# A minibinder on the strands of an Enterocloster cell wall-binding protein

The binder covered a surface of β-strands and adjoining loops on a cell wall-binding protein from Enterocloster, where aromatic and aliphatic side chains lay among polar and charged ones. All structures and outcomes described here came from computation, and none was measured in an experiment.

Target sequence, possibly one domain of the protein: MKKIRVAGWMTGMGAAAAVLALSAQTAWAGSWIEEPMGWFYEKDDGETVRGWNQINGIWYYMDTETGVWQKEPAINRANAPYLMENMMAEAGLYQDEEKEMEYRVQYETKDTIEVLAGWEEKPGVFHSVNTFEINKKTKTAISSVTKEEYGVY

Starting minibinder, 88 residues: MPEEPLSAEEARERLQEVLRAFEQGEISSEEALRRMREVLRRYAAGGDEEVGDVLEQFEDSFAENEAYRDREFLRRALELFARLLESR

Structure prediction before any mutation:
């Protein structure tokens, strides 16, 4: 069996990610496995994960039939909240430890997805602090507050 | 006899007027929302399924979140629909 180190794309994530991966080996019950068809995440019980999974603070999408990690999941209503969380974490944009930022899709057109960022103040009352427009063609999101543009991958 | 659907040009003109009146403070958020819905529903009745679908999503989200009752976010929704209509 070829155990492909995560180092290749962990290097793409930077030195801090590599350090967290070493620490997380004792905190996370699984490991990354590279095969000819791609990357999988295998839990200690031998099962590979499917769908959206958060591993060491980052969301990964695994094909539901094969378990193969999809580096660029489809940009649609279902996936947008996960893409937004990854984007915000990578950009270092929000770190309010007292409030858990939530991303809610408002609507999806053929070319765009509108996402509110904020938190629920109380049942049925959402406090929005930002709005992002995701462009499916450019694979970017633009903040309505700052007008800054970010890649969703 | 049902009311005639708006053309894309008529819808754009009316929606731009709603946006202008709202930005100038001439109408309330509630009135702006009502007018926007009327324009978009009459336009979509002419067969624009994409605009109709986006309006339905907006209405569902609005009922759940109340975010668009905030003046700034309603203004952004008006601008977004205005852009959507311009591509027609």
């Amino acid at each position: 069996m070829k155990k492909i180190r995560v180092a290749g794309w962990m290097t793409g994530m930077g030195a801090a990610a590599a350090v967290l991966a070493l620490s997380a080996q004792t905190a996370w019950a699984g490991s990354w496995i590279e095969e000819p068809m791609g990357w999988f995440y295998e839990k200690d019980d031998g099962e590979t994960v499917r769908g959206w999974n958060q591993i060491n603070g980052i969301w990964y999408y695994m094909d539901t039939e094969t378990g193969v990690w999809q580096k660029e999941p489809a940009i649609n209503r279902a996936n947008a909240p996960y893409l937004m969380e990854n984007m915000m974490a990578e950009a270092g944009l929000y770190q309010d430890e007292e409030k858990e930022m939530e991303y809610r899709v408002q609507y999806e057109t053929k070319d765009t997805i509108e996402v509110l960022a904020g938190w629920e103040e109380k049942p049925g009352v959402f406090h929005s602090v930002n709005t992002f427009e995701i462009n499916k063609k450019t694979k970017t999101a633009i903040s309505s507050v700052t007008k800054e543009e970010y890649g969703v991958y | 006899m049902p009311e005639e659907p708006l053309s894309a040009e008529e819808a754009r003109e009316r929606l731009q007027e709603v946006l202008r009146a709202f930005e100038q403070g001439e109408i309330s958020s509630e009135e702006a929302l009502r007018r926007m819905r009327e324009v978009l529903r009459r336009y979509a009745a002419g067969g624009d399924e994409e605009v109709g679908d986006v309006l339905e999503q907006f209405e569902d989200s609005f009922a759940e979140n109340e975010a668009y009752r905030d003046r700034e976010f309603l203004r952004r929704a008006l601008e977004l629909f205005a852009r959507l209509l311009e591509s027609r």

The starting design met the target through helices 3 and 4. Along helix 3, binder Glu50, Val54, Gln57, Ser61 and Asn65 followed the target stretch from Lys110 back to Arg104. On helix 4, binder Leu80 rested against target Tyr107 and Glu114, and binder Arg83 formed a salt bridge with target Glu133. Each trial edited the best binder so far, called the baseline, and was compared with it.

## Helix 4 over the strands

Trial 1 made the edit Arg76Tyr, replacing an arginine that only grazed target Ser144. Predicted affinity decreased, and the edit was dropped. The variant could not be placed reliably on the target, so its contacts were unknown. A rigid ring may have suited this polar patch less well than a flexible, charged chain.

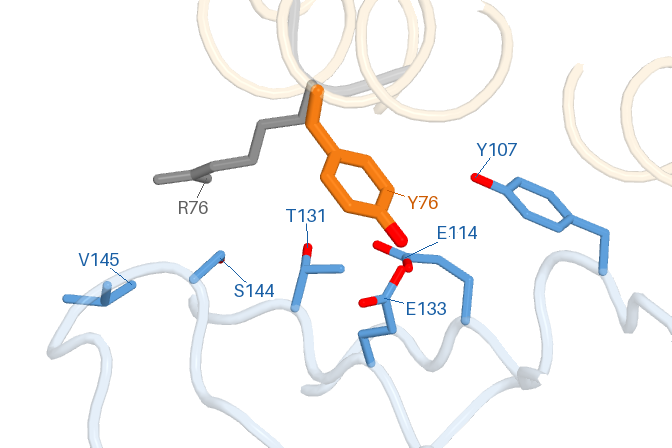
Arg76Tyr laid onto the baseline pose near target Thr131, Glu133 and Ser144, with the old side chain gray, the new one orange and target residues blue. Here and below, any dashes link polar atoms that lie close in one sampled model; the discussion ignores those that don't recur across predictions.

Trial 2 tested Leu80Phe, where the leucine lay against target Tyr107 and Glu114. Predicted binding was stronger, and this variant became the baseline. The phenylalanine kept the same partners, probably offering the tyrosine a broader, flatter surface. Elsewhere, binder Glu50 gained contact with target Thr109, and binder Ser61 lost its packing against target Gln106. Binder Asn65 traded its hydrogen bond to target Arg104 for one to the backbone of target Phe126.

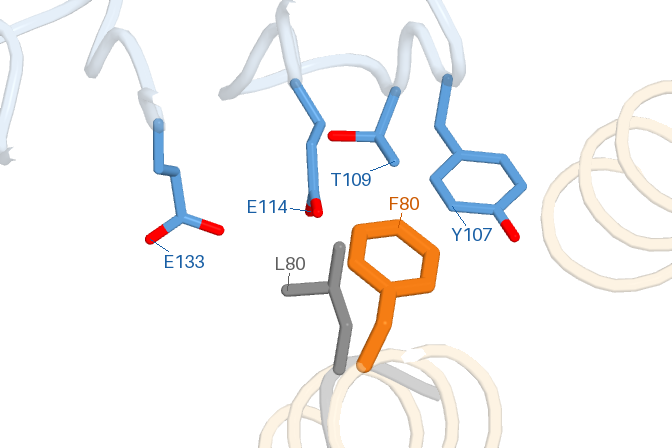
Leu80Phe with target Tyr107, Thr109, Glu114 and Glu133.

## Helix 3 and the loop after it

In trial 3, Gln57Met replaced a glutamine that lay against target Tyr107 and hydrogen-bonded to target Arg77 and the backbone of target Glu108. The edit was computed to be strongly unfavorable and was not kept. No dependable binding geometry emerged. Methionine has a similar length but lacks the amide's donor and acceptor, so lost hydrogen bonding was the likely cause.

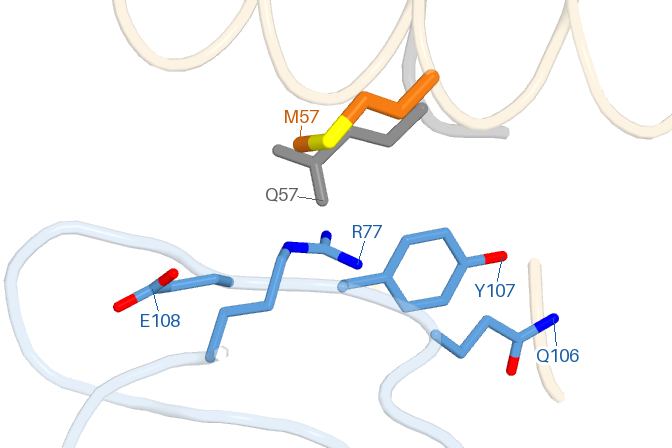
Gln57Met laid onto the baseline pose beside target Arg77, Tyr107 and Glu108.

Trial 4 introduced Ala67Glu in the loop, where the alanine had made marginal contact with target Phe126. Predicted affinity was essentially unchanged, so the baseline kept its alanine. The glutamate leaned on target Phe126 and hydrogen-bonded to its backbone, while binder Tyr68 and Phe73 gained contact with target Gln106 and Ser128, respectively. Binder Asn65 lost its own bond to that backbone, which suggested that one interaction had largely replaced another.

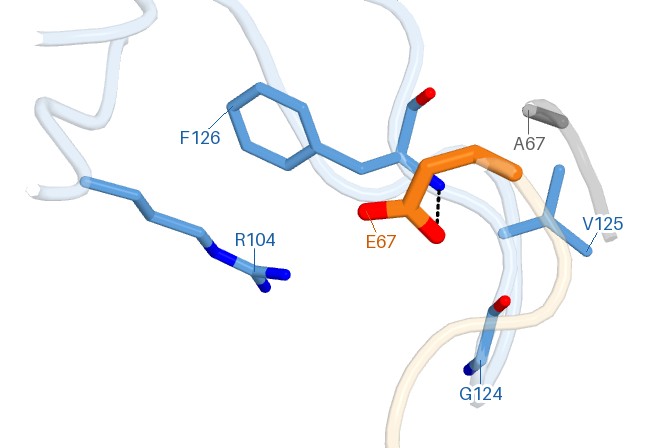
Ala67Glu with target Arg104, Gly124, Val125 and Phe126.

## Charged and aromatic side chains of helix 4

Trial 5 combined Arg76Met+Phe80Leu. In the baseline, the arginine hydrogen-bonded to target Thr131, and the phenylalanine sat against target Tyr107 and Glu114. Predicted binding was much weaker, and both edits were discarded. The variant's position on the target was uncertain. Reversing the gain of trial 2 probably contributed, as might the loss of the arginine's hydrogen bond, but their shares could not be separated.

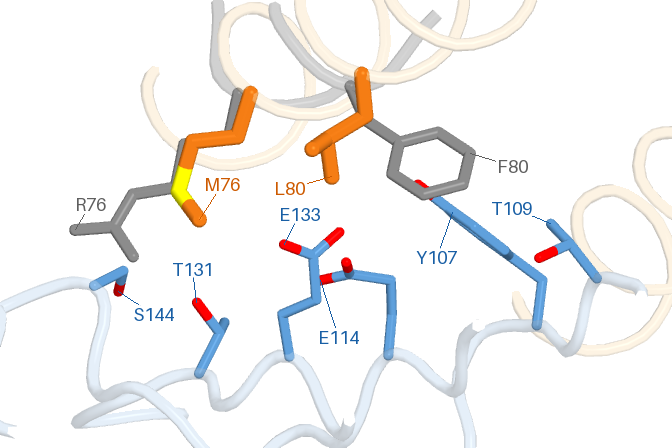
Arg76Met+Phe80Leu with target Tyr107, Glu114, Thr131 and Ser144.

Trial 6 tested Phe73Leu+Arg83Asp. The phenylalanine had brushed target Gln106 and Tyr107, while the arginine formed salt bridges with target Glu114 and Glu133. The pair was computed to be unfavorable, and the baseline stood. Binder Leu73 reached target Leu116, and binder Arg76 picked up a salt bridge to target Glu114, but the aspartate found no lasting partner. Placing an acid near the target's glutamates plausibly outweighed the new packing, although neither edit was tested alone.

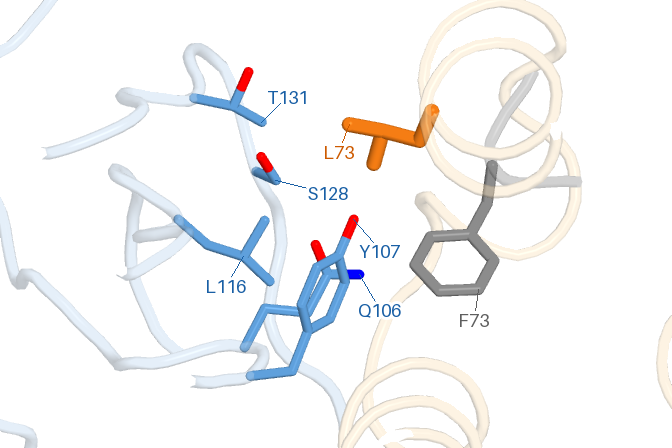
Phe73Leu with target Gln106, Tyr107, Leu116 and Ser128.

In trial 7, Arg76Glu reversed the charge of the side chain that hydrogen-bonded to target Thr131. Predicted affinity decreased, so the arginine stayed. The glutamate only skimmed target Thr131 and Ser144, and binder Asn65 lost its bond to the backbone of target Phe126. New contacts from binder Phe73 to target Leu116 and Ser128 did not compensate. Together with the tyrosine and methionine variants, this suggested a preference for a long, positive hydrogen-bond donor at position 76.

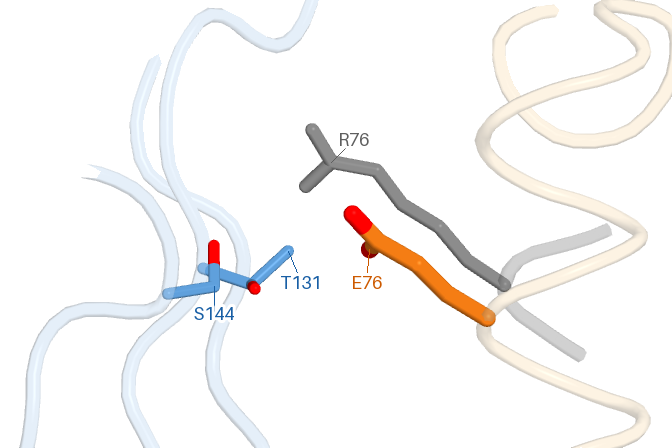
Arg76Glu with target Thr131 and Ser144.

Trial 8 changed adjacent rings with Phe80Arg+Phe81Met. The first had rested on target Tyr107 and Glu114, and the second had only just reached that tyrosine. A large decrease in predicted affinity followed, and neither edit was carried forward. The modelled complex was too uncertain to assign contacts. Arginine probably replaced the aromatic surface poorly, and the methionine may have disturbed the binder's own packing, but the pair left the cause open.

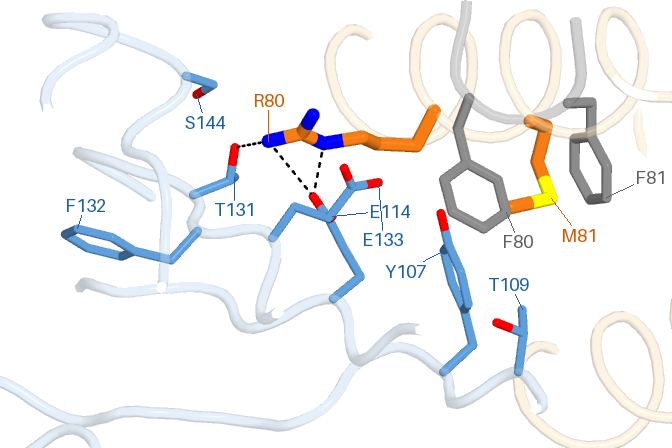
Phe80Arg+Phe81Met laid onto the baseline pose near target Tyr107, Thr109, Glu114 and Glu133.

## Helix 3 and the turn into helix 4

Trial 9 made the edit Asp53Gln, at a helix 3 residue in faint contact with target Glu108. Predicted binding was far weaker, and the aspartate was retained. The variant had no trustworthy placement on the target. The old contacts did not explain so large an effect, since removing an acid beside another acid would ordinarily seem harmless.

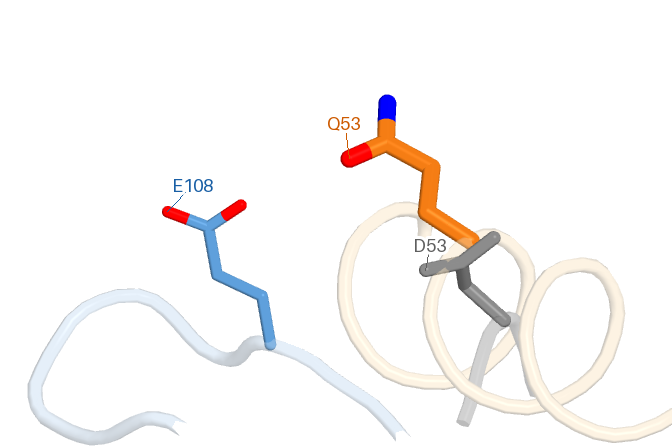
Asp53Gln with target Glu108.

Trial 10 paired Ala67Leu+Phe73Ile. The alanine had lightly touched target Phe126, and the phenylalanine had been similarly loose against target Gln106 and Tyr107. Predicted affinity increased, and both edits entered the baseline. Binder Ile73 settled against target Leu116 and Ser128, while binder Leu67 made glancing contact with target Gln106, Leu116 and Phe126. Binder Phe58 and Ser61 packed against target Gln106, and binder Asn65 regained its bond to target Arg104 while losing one to target Phe126. Aliphatic side chains seemed to suit the patch around target Leu116, which leucine at position 73 had also reached, but neither edit could be credited alone.

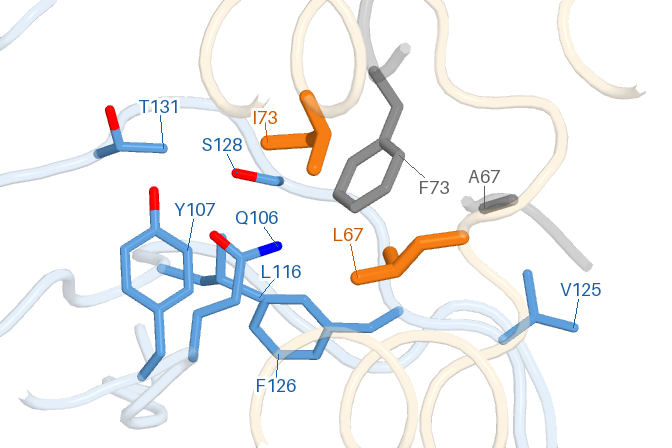
Ala67Leu+Phe73Ile with target Gln106, Leu116, Phe126 and Ser128.

Trial 11 tested Gln57Tyr. The glutamine still linked target Arg77 and the backbone of target Glu108 while lying against target Tyr107. The change was computed to be highly unfavorable and was set aside. As with methionine, no reliable bound arrangement was found. Tyrosine can hydrogen-bond, but its hydroxyl sits at the end of a bulky ring and probably could not reproduce the amide's geometry.

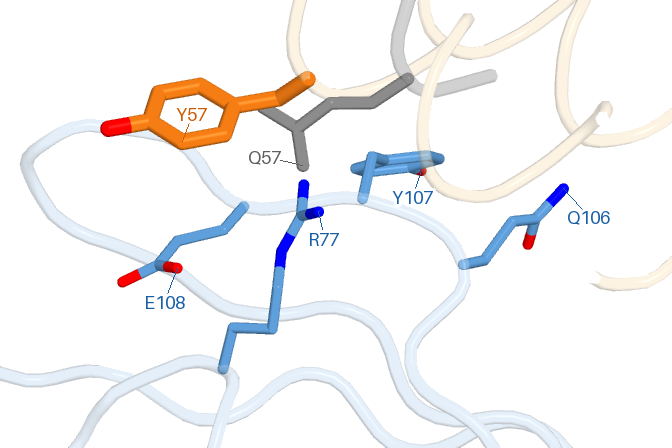
Gln57Tyr laid onto the baseline pose beside target Arg77, Gln106, Tyr107 and Glu108.

In trial 12, Asn65Thr altered the end of helix 3. The asparagine hydrogen-bonded to target Arg104 and held target Phe126 through both packing and a backbone-to-backbone hydrogen bond. Predicted binding was weaker, leaving the baseline as it was. The threonine kept only the packing. Its shorter, branched side chain likely fell short of the arginine and may have shifted the local backbone.

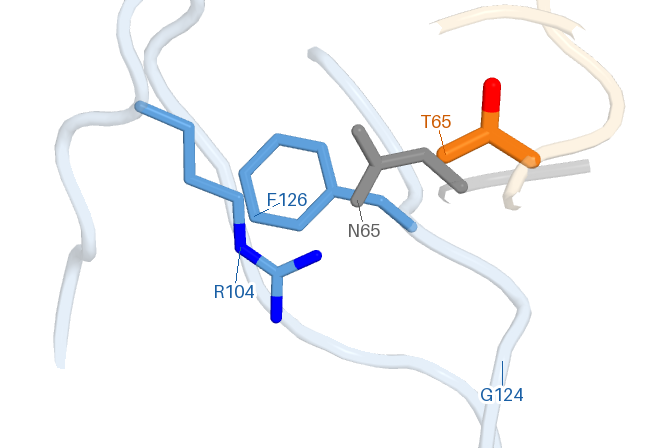
Asn65Thr with target Arg104, Gly124 and Phe126.

Trial 13 introduced Val54Ala, where the valine sat against target Tyr107 and Thr109. The edit was computed to be favorable and was carried forward. The alanine scarcely reached either residue, and binder Phe58 lost contact with target Gln106. However, binder Glu50 now rested on target Thr109, and binder Leu67 on target Leu116. A smaller side chain may have let the binder seat more comfortably as a whole.

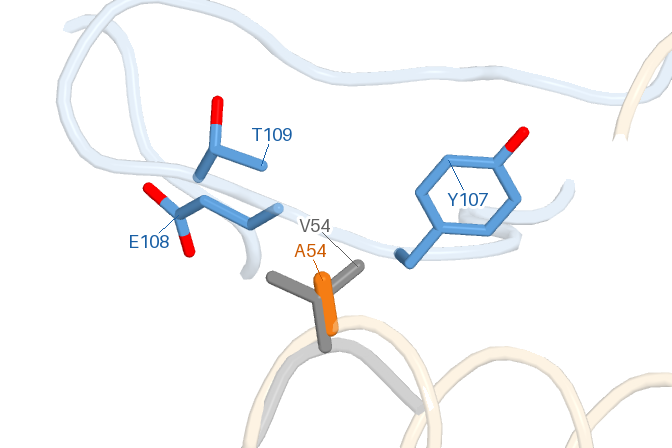
Val54Ala with target Tyr107, Glu108 and Thr109.

## Positions away from the contact surface

Trial 14 made the edit Ala82Ile on helix 4, at a position with no persistent target contact. Predicted affinity decreased sharply, and the alanine stayed. The isoleucine did not engage the target either, so contacts offered no explanation. A bulky, β-branched residue might have strained the helix or crowded the binder's fold.

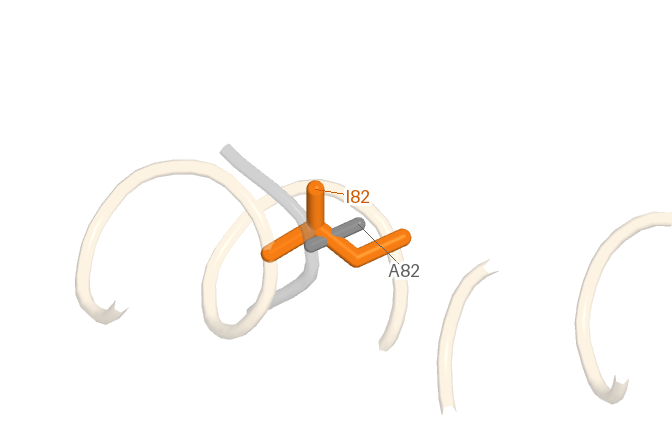
Ala82Ile, with no target residue near enough to be drawn.

Trial 15 tested Glu17Asp on helix 1, where the glutamate also lay clear of the target. Predicted binding stayed about the same, and the edit was not adopted. The aspartate likewise had no target partner, and it presumably mattered little because it preserved the charge at a remote site.

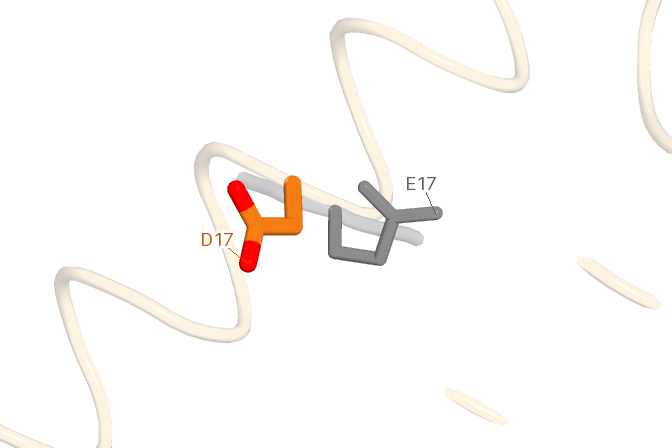
Glu17Asp, with no target residue within drawing distance.

## The loop-side rim and the face of helix 4

In trial 16, Glu64Leu replaced a helix 3 glutamate that just brushed target Gly124. Predicted binding became much weaker, and the edit was dropped. The leucine made the same slight contact. Elsewhere, binder Leu67 lost its hold on target Leu116, and binder Arg76 exchanged a hydrogen bond to target Ser144 for a salt bridge with target Glu114. These shifts hinted at altered seating but did not clearly account for the size of the loss.

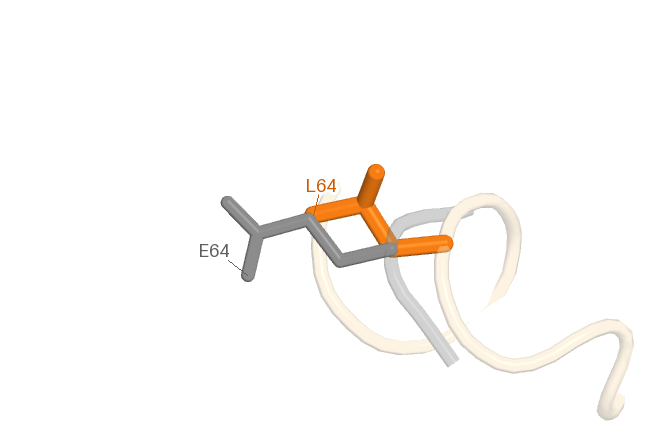
Glu64Leu, with no target residue close enough to appear.

Trial 17 combined Glu66Asp+Phe80Trp. The loop glutamate lay against target Gly124 and Val125, and the phenylalanine against target Tyr107, Thr109 and Glu114. Together the edits were computed to be very unfavorable, and neither was kept. The variant could not be positioned with confidence. Tryptophan may have been too large for the site, although a cost from the shorter acid could not be excluded.

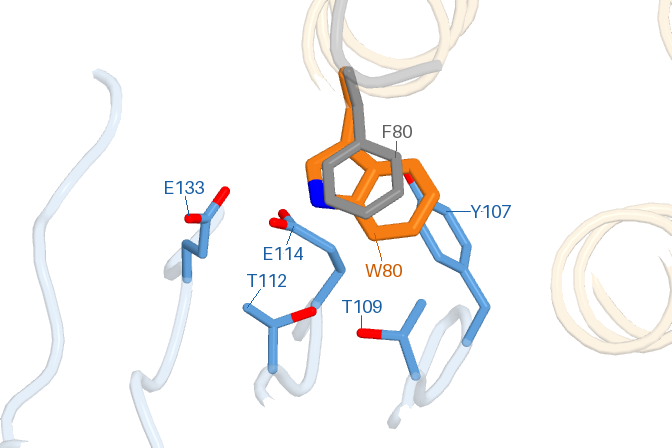
Phe80Trp laid onto the baseline pose near target Tyr107, Thr109, Thr112 and Glu114.

Trial 18 tested Glu66Asn, changing the same glutamate beside target Gly124 and Val125. Predicted affinity increased, and the variant became the baseline. The asparagine kept only the contact with target Val125, so added contacts did not explain the gain. A neutral amide may have been easier than a carboxylate to hold against this nonpolar spot, or may have suited the loop's shape.

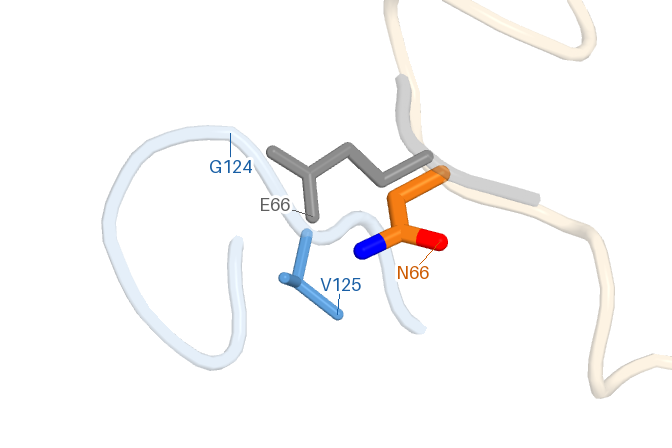
Glu66Asn with target Gly124 and Val125.

## The interface as a whole

The best design was the variant from trial 18, which carried Val54Ala+Glu66Asn+Ala67Leu+Phe73Ile+Leu80Phe. Its predicted binding was much stronger than that of the starting design, and its interface was modelled with confidence.

Final sequence: MPEEPLSAEEARERLQEVLRAFEQGEISSEEALRRMREVLRRYAAGGDEEVGDALEQFEDSFAENNLYRDREILRRALEFFARLLESR

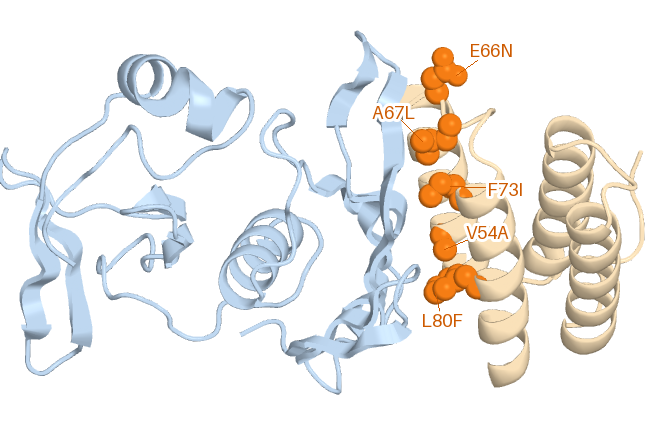
The whole final complex, with the target pale blue, the binder pale orange and the side chains that differ from the start as orange spheres.

The predictions favored a binder that surrounded target Tyr107 with side chains of suitable size: phenylalanine over leucine at binder position 80, and alanine over valine at 54. Leucine at 67 and isoleucine at 73, favored as a pair, covered target Leu116. At 66, neutral asparagine was preferred to glutamate beside target Val125.

Around that packing, the predictions favored specific polar partners. Binder Gln57 bonded to target Arg77 and the backbone of target Glu108, and binder Asn65 to target Arg104 and the backbone of target Phe126. Binder Arg76 reached target Thr131 and was preferred despite the like charge of nearby target Lys147. Binder Arg83 paired with target Glu133, though its importance was inferred only from a combined edit.

The predictions argued against replacing the amides at binder positions 57 and 65 or putting acids in place of those helix 4 arginines. Arginine and tryptophan at 80 also fared poorly, each alongside another edit. Asp53Gln, Glu64Leu and Ala82Ile each greatly weakened predicted binding, so having little contact with the target did not make a position free to change.